# Nanobody mutations against a PadR family regulator

The target is a PadR family transcriptional regulator from Actinomycetota.

Target sequence: MVTPQMLKGVLPIVVLWSLADEDAYGYAILRKLRDAGFGGVGDASVYGTLQRHHDAGFVTSYLGDGGQGPARRYYTLTPSGRLALEHARHDWHALVRAVSAVVPAAEGQIA

Starting nanobody, numbered sequentially along the chain: QVQLAESGGGLVQAGGSLRLSCAASGRPFSISIMGWFRQAPGKERDFVAGIYTPSGTIYYADSVKGRFTITRDNYKNTLYLQMDSLKPEDTAVYYCKGTSINLFSGDYEQVWGQGTLVTVSS

Computed backbone of the complex, before any changes:
């Protein structure tokens, strides 16, 4: 289970990567994160993180087609944001390698 | 503090070429995302080209793809933009941008250069 303090440390990375394959509206991002195991994530955290990524130039938004209802605000990665995906992947794996050098894998662990 | 200084702007005829330089000073190795933006009069700043320096991954705006080439000299801490086949619509002030980000905290710093004017006459 991912704790609130663990979530705080990775939220910028996982919100950014949630947009890697397709644009999404904020609630869809929230659902993706909760389904991945971030059950403690809330609206304010996701929207706040999106705002920070927007201010950094990594994300923009637009109003999507409202074919079945009111338009939704979709978020999309900018070209700088796609570069930030690479940065995020690089830093995450560097952290995983460093932690794994100290904290060994559990024996008999099943994925 | 990181400072960015652009150079290489000027007046050029359509079809011509220019090479812009962006020299980084201060703590340039902390900047991992660098790029070029441009701003025509009365318009917002638009992305032109960017690079994630550790891997060399590059993105170009569609309007310049195939005509512009971004490169970085890590030794000199200098970012370049080679602009070929210039068009009047490329006329703008060109800005260099560097971003240093901690993606675990979400803290970021960004720095802009002062800009260099490129004018492409028809």
């Amino acid at each position: 289970m991912v704790t609130p303090q663990m979530l705080k440390g990775v939220l910028p990375i996982v919100v950014l990567w949630s947009l890697a394959d397709e644009d999404a509206y904020g609630y869809a991002i929230l659902r993706k994160l909760r389904d991945a195991g971030f059950g403690g994530v809330g609206d304010a955290s996701v929207y706040g993180t999106l705002q920070r990524h927007h201010d950094a130039g990594f994300v923009t938004s637009y109003l999507g087609d409202g074919g079945q209802g009111p338009a939704r605000r979709y978020y999309t990665l900018t070209p700088s944001g796609r570069l930030a995906l690479e940065h995020a992947r690089h830093d995450w794996h560097a952290l995983v390698r460093a932690v794994s050098a100290v904290v060994p894998a559990a024996e008999g662990q099943i994925a | 503090q990181v400072q960015l200084a652009e150079s290489g702007g000027g007046l050029v005829q359509a079809g011509g070429s220019l090479r812009l330089s962006c020299a980084a000073s201060g703590r340039p190795f902390s900047i991992s995302i660098m790029g070029w933006f441009r701003q025509a009069p009365g318009k917002e700043r638009d992305f032109v080209a960017g690079i994630y320096t550790p891997s060399g991954t590059i993105y170009y705006a569609d309007s310049v793809k195939g005509r512009f080439t971004i490169t970085r000299d890590n030794y000199k801490n200098t970012l370049y933009l080679q602009m070929d086949s210039l068009k009047p619509e490329d006329t703008a002030v060109y800005y260099c941008k560097g971003t240093s980000i901690n993606l675990f905290s979400g803290d970021y710093e960004q720095v802009w250069g002062q800009g260099t004017l490129v004018t492409v006459s028809s």

All structures and binding effects described here are computed, and none has been measured.

## Y52F

Binder Tyr52, in CDR2, lies against the target's helical Glu86, His87 and His90. Removing its hydroxyl leaves predicted binding about the same. Phenylalanine keeps those neighbors, suggesting that the ring does the work. The starting design remains the parent sequence.

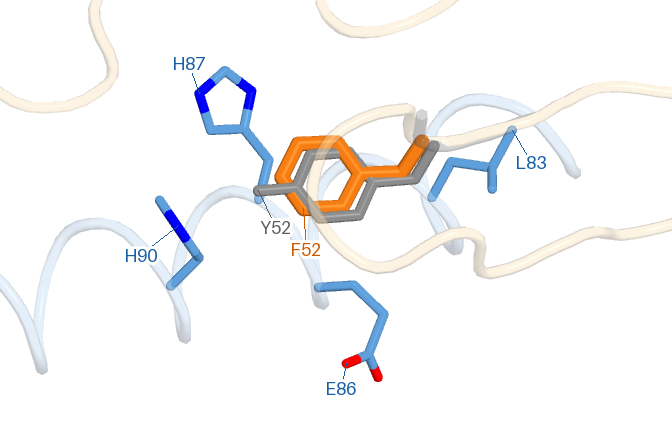
Y52F beside target Leu83, Glu86, His87 and His90, with the old side chain gray, the new one orange and target residues blue. Each close-up shows one of several predicted models, with close polar atoms joined by dashes; a bond that most other predictions lack is treated as absent in the text.

## Y52M

The same tyrosine, against target Glu86, His87 and His90, becomes methionine. This is predicted to weaken binding. Methionine reaches the same residues, but contacts shift elsewhere, and binder Asp107 loses its salt bridge to target Arg52. A flat ring may suit the histidines better than a flexible chain.

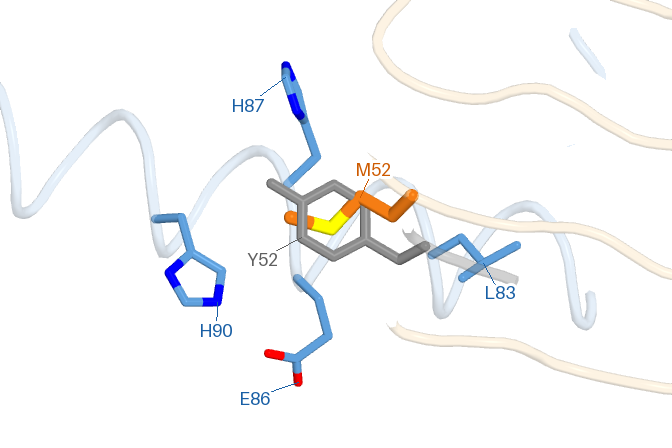
Y52M with target Leu83, Glu86, His87 and His90.

## L103F

In CDR3, Leu103 touches target Ile13. The phenylalanine design comes out ahead in the prediction and becomes the parent sequence. The ring adds target Leu16, His53, Phe58, His87 and Ala88, probably filling a largely hydrophobic space between helices. The gain comes despite losing the Asp107 salt bridge and a hydrogen bond from binder Lys97.

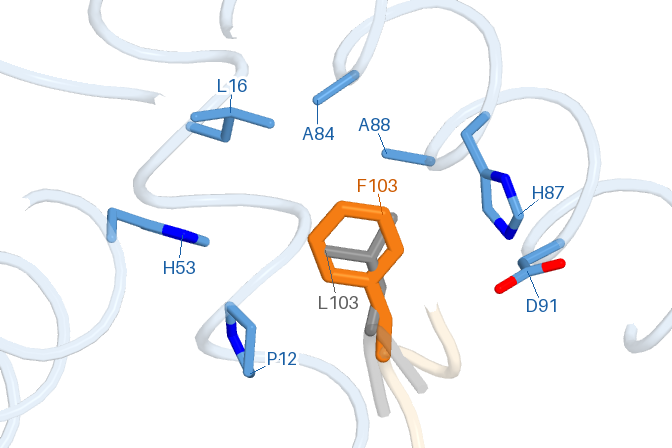
L103F among target Pro12, Leu16, His53, Ala84, His87, Ala88 and Asp91.

## S32G+T57S

Ser32 in CDR1 hydrogen-bonds to target His87, and Thr57 in CDR2 rests on target Glu86. Shrinking both makes little difference in silico. The smaller residues only graze the target, while binder Tyr52 gains a hydrogen bond to target His90, which may compensate.

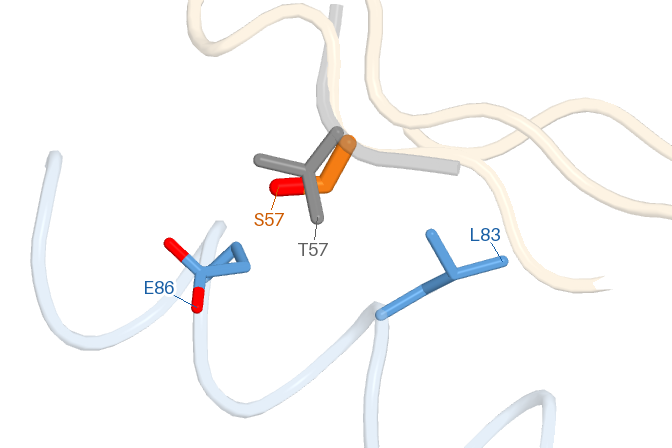
T57S near target Leu83 and Glu86.

## F103V

Binder Phe103 sits among target Ile13, Leu16, His53, Phe58, His87 and Ala88. With valine, the design is level with the parent sequence in the prediction, and phenylalanine stays. Valine keeps Ile13, His87 and Ala88 and adds Asp91, while binder Tyr108 gains a hydrogen bond to the target's Asp55 backbone. A ring is apparently not the only way to occupy this site.

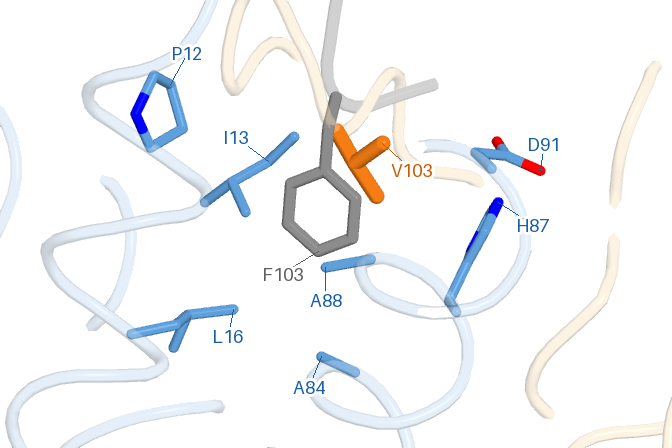
F103V among target Pro12, Ile13, Leu16, Ala84, His87, Ala88 and Asp91.

## Y108R

Tyr108, in CDR3, covers target Ala56 and Phe58. Arginine underperforms in silico. It merely brushes these residues and target Arg52 and His53. The likely cost is lost aromatic packing, perhaps compounded by placing a positive charge near Arg52.

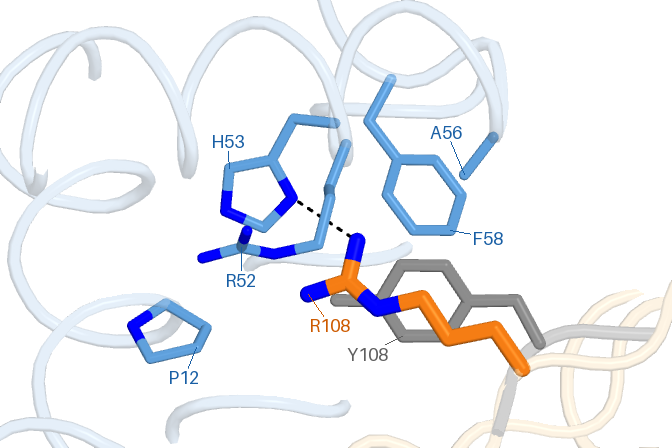
Y108R with target Pro12, Arg52, His53, Ala56 and Phe58.

## T99Y

Thr99, in CDR3, hardly reaches Phe58 in a target loop. Tyrosine is predicted to strengthen binding and joins Phe103 in the parent sequence. It lies against target Phe58 and Ser80 and hydrogen-bonds to the Ala56 backbone. Its length seems to bridge a gap that threonine leaves open.

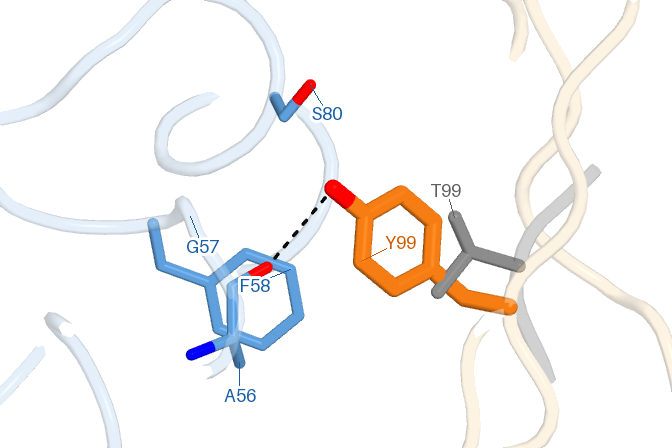
T99Y with target Ala56, Gly57, Phe58 and Ser80.

## I101V

Ile101, also in CDR3, contacts target Phe58. Trimming it to valine has no clear predicted effect, so isoleucine stays. Valine retains Phe58 and meets target His87 through packing and a backbone hydrogen bond, suggesting that the extra carbon is dispensable.

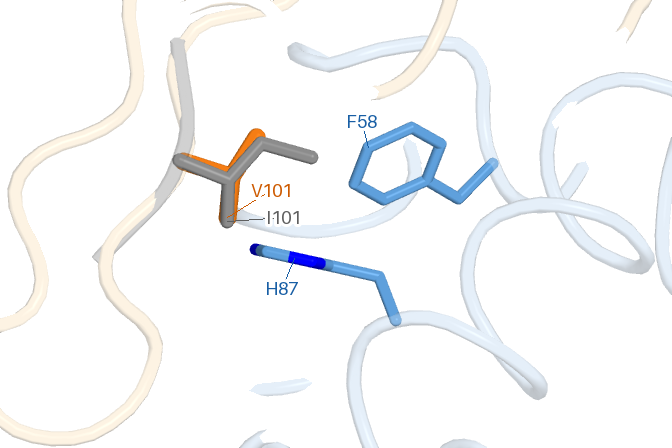
I101V beside target Phe58 and His87.

## G50D

Gly50, in CDR2, makes only glancing contact with target Leu83. The aspartate design comes out even in the prediction and is set aside. Asp50 leans on Leu83 and hydrogen-bonds to the side chain and backbone of target Ser80. The cost of stripping water from a carboxylate may cancel these gains.

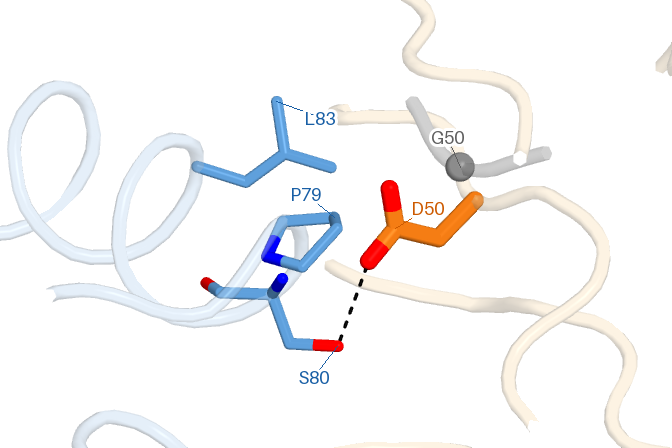
G50D with target Pro79, Ser80 and Leu83.

## I33L

In CDR1, Ile33 sits against target Leu83 and Ala84. Predicted binding is essentially unchanged with leucine. It keeps both partners, although binder Ser32 loses its hydrogen bond to target His87. This nonpolar patch seems to accept either isomer.

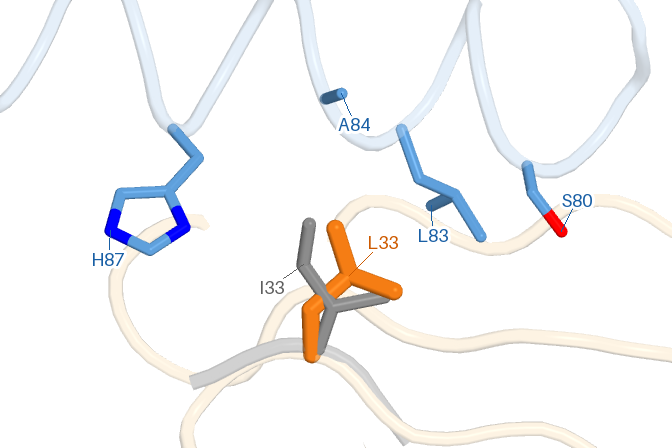
I33L with target Ser80, Leu83, Ala84 and His87.

## F104S+Q110E

Phe104, in CDR3, contacts target Gly9, Ile13 and Leu95, while Gln110 in the same loop touches target Ala56 and hydrogen-bonds to the Asp55 backbone. The double mutant falls far behind in the prediction. Ser104 only skims Gly9, and Glu110 holds no lasting contact. Serine probably leaves a hydrophobic patch uncovered, and glutamate cannot donate a side-chain hydrogen bond as glutamine can. Their shares of the loss cannot be separated.

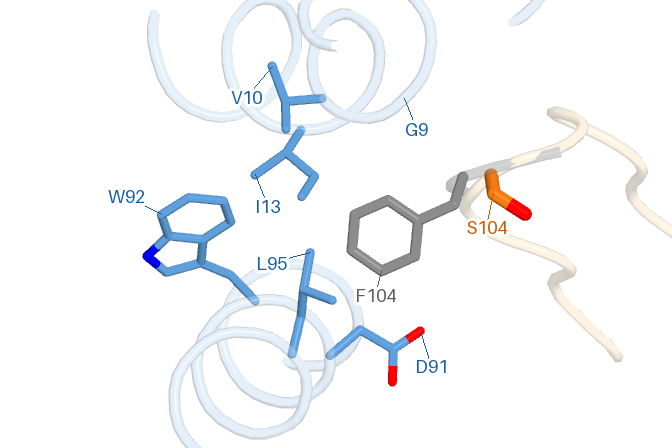
F104S with target Gly9, Val10, Ile13, Asp91, Trp92 and Leu95.

## I51V

Ile51, in CDR2, is only marginally in contact with target Leu83. Valine performs about as well in silico. It is equally peripheral, so this conservative mutation probably changes little that the target encounters.

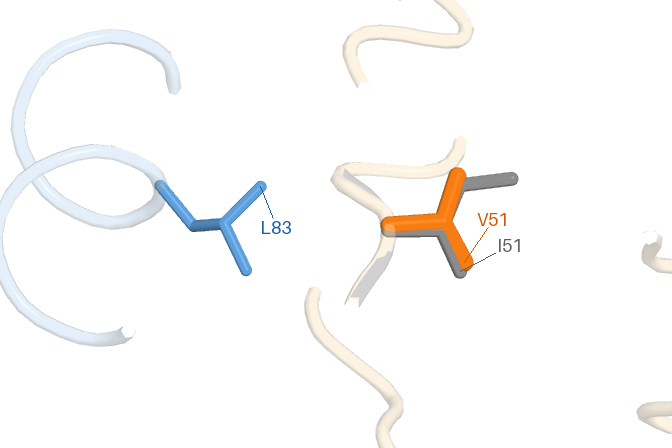
I51V near target Leu83.

## I51Y+Y99P

Binder Ile51 grazes target Leu83, whereas Tyr99 engages target Phe58, Ser80 and the Ala56 backbone. Together, the mutations are predicted to weaken binding greatly. Tyr51 remains peripheral, and Pro99 has no stable contact. Losing Tyr99 is a plausible cause, but proline could also distort CDR3, and a bulky Tyr51 could disturb CDR2.

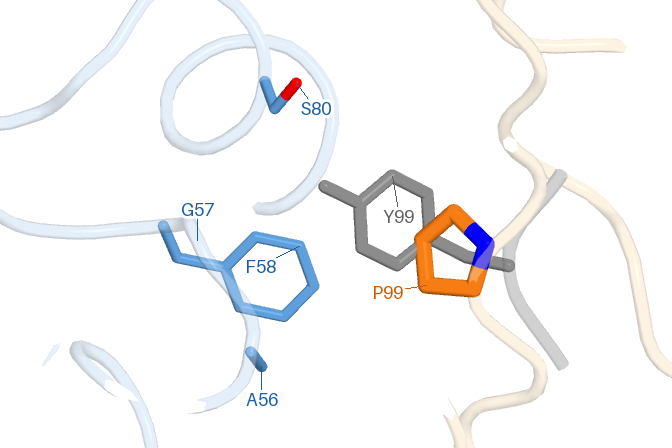
Y99P with target Ala56, Gly57, Phe58 and Ser80.

## S32Q+Y59I

Binder Ser32 hydrogen-bonds to target His87, and Tyr59 in CDR2 lies along target Arg82 and Leu83. This design outperforms the parent sequence in silico, and both mutations carry forward. Gln32 trades the hydrogen bond for packing against His87, while binder Tyr52 now hydrogen-bonds to that histidine. Ile59 keeps the old contacts and adds target Pro79. A closer fit along this helix may explain the gain, though neither mutation is tested alone.

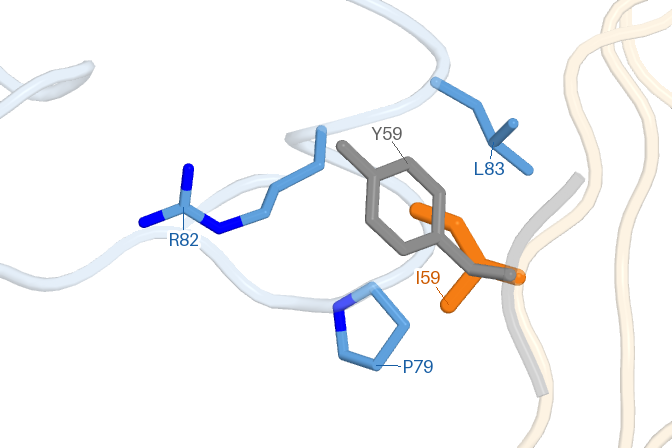
Y59I with target Pro79, Arg82 and Leu83.

## Y99L+I101N

Binder Tyr99 spans target Ala56, Phe58 and Ser80, and Ile101 now contacts target Phe58 and His87, with a backbone hydrogen bond to the latter. The pair of mutations comes out behind in the prediction. Leu99 retains only Phe58, and Asn101 scarcely touches either partner. Leucine's missing hydroxyl, asparagine's polarity beside Phe58, or both could be responsible.

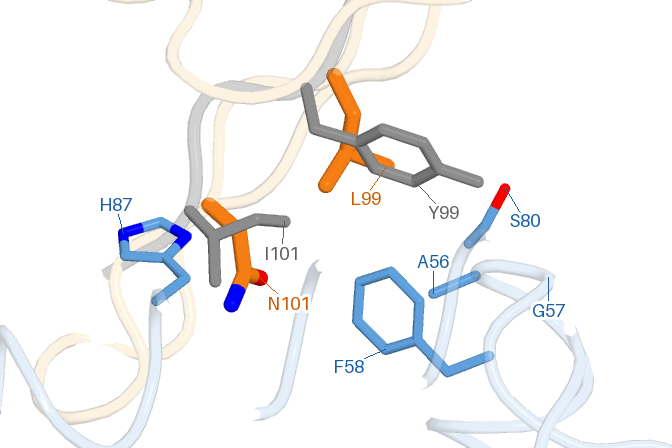
Y99L+I101N with target Ala56, Gly57, Phe58, Ser80 and His87.

## F103L

Binder Phe103 now nestles against target Ile13, Phe58, His87 and Ala88. Restoring leucine is predicted to weaken binding. It keeps only Ile13 and Ala88, and binder Gln110 lets go of target Asp55 and Ala56. Since the smaller valine is tolerated in an earlier parent sequence, size alone cannot explain this. Shape may matter, as phenylalanine and valine both reach His87 and leucine does not.

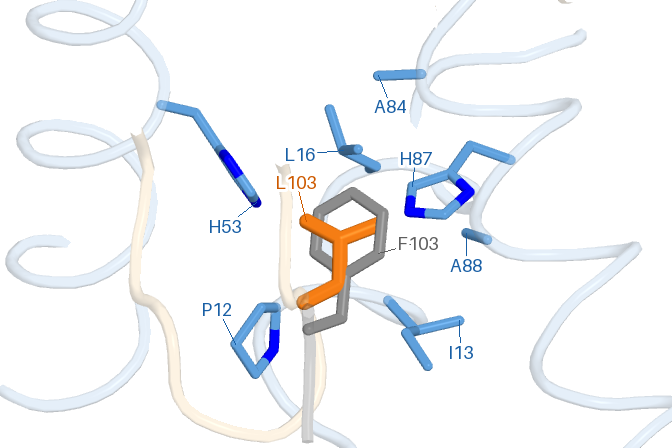
F103L among target Pro12, Ile13, Leu16, His53, Ala84, His87 and Ala88.

## I101V

Binder Ile101, against target Phe58 and His87, is shortened in the current parent sequence. The prediction again shows no real change, and isoleucine stays. Valine preserves both contacts and the backbone hydrogen bond, so either branched side chain appears sufficient.

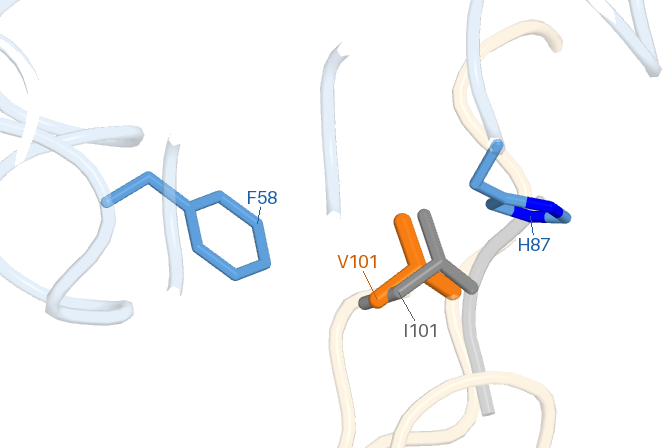
I101V with target Phe58 and His87.

## What the predictions favor

The best design carries S32Q+Y59I+T99Y+L103F. It comes out far ahead of the starting nanobody in the prediction, with a confidently modelled interface.

Final sequence: QVQLAESGGGLVQAGGSLRLSCAASGRPFSIQIMGWFRQAPGKERDFVAGIYTPSGTIIYADSVKGRFTITRDNYKNTLYLQMDSLKPEDTAVYYCKGYSINFFSGDYEQVWGQGTLVTVSS

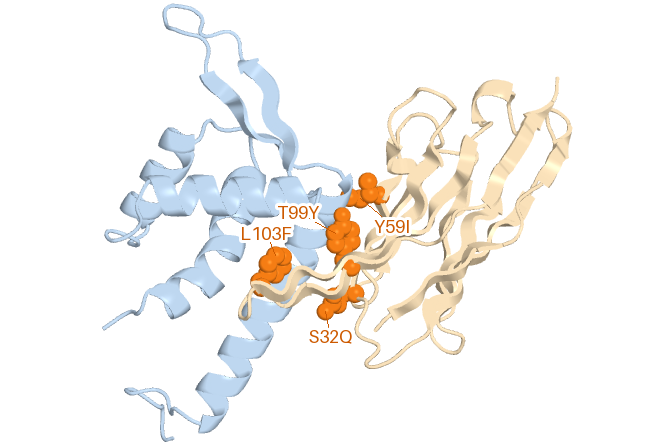
The final complex, with the target pale blue, the binder pale orange and side chains that differ from the start as orange spheres.

The predictions favor hydrophobic and aromatic coverage by CDR3. Binder position 103 does well with phenylalanine or valine, both reaching target Ile13, His87 and Ala88. Tyr99 suits the target's Phe58 and Ala56 backbone, Tyr108 covers the same region, and position 101 accepts isoleucine or valine. Phe104, against target Ile13, Trp92 and Leu95, and Gln110, at the Asp55 backbone, look worth keeping, though they are only tested together.

Along the target helix from Pro79 to His90, the models favor an aromatic ring at binder position 52, isoleucine or leucine at 33, and Gln32 paired with Ile59. Extra hydrogen bonds, as with Asp50, bring no automatic predicted gain.

The predictions argue against methionine at 52, leucine at 103 and arginine at 108. They also disfavor the combinations that remove Tyr99 or Phe104, all of which give up close contact with the target's nonpolar surface.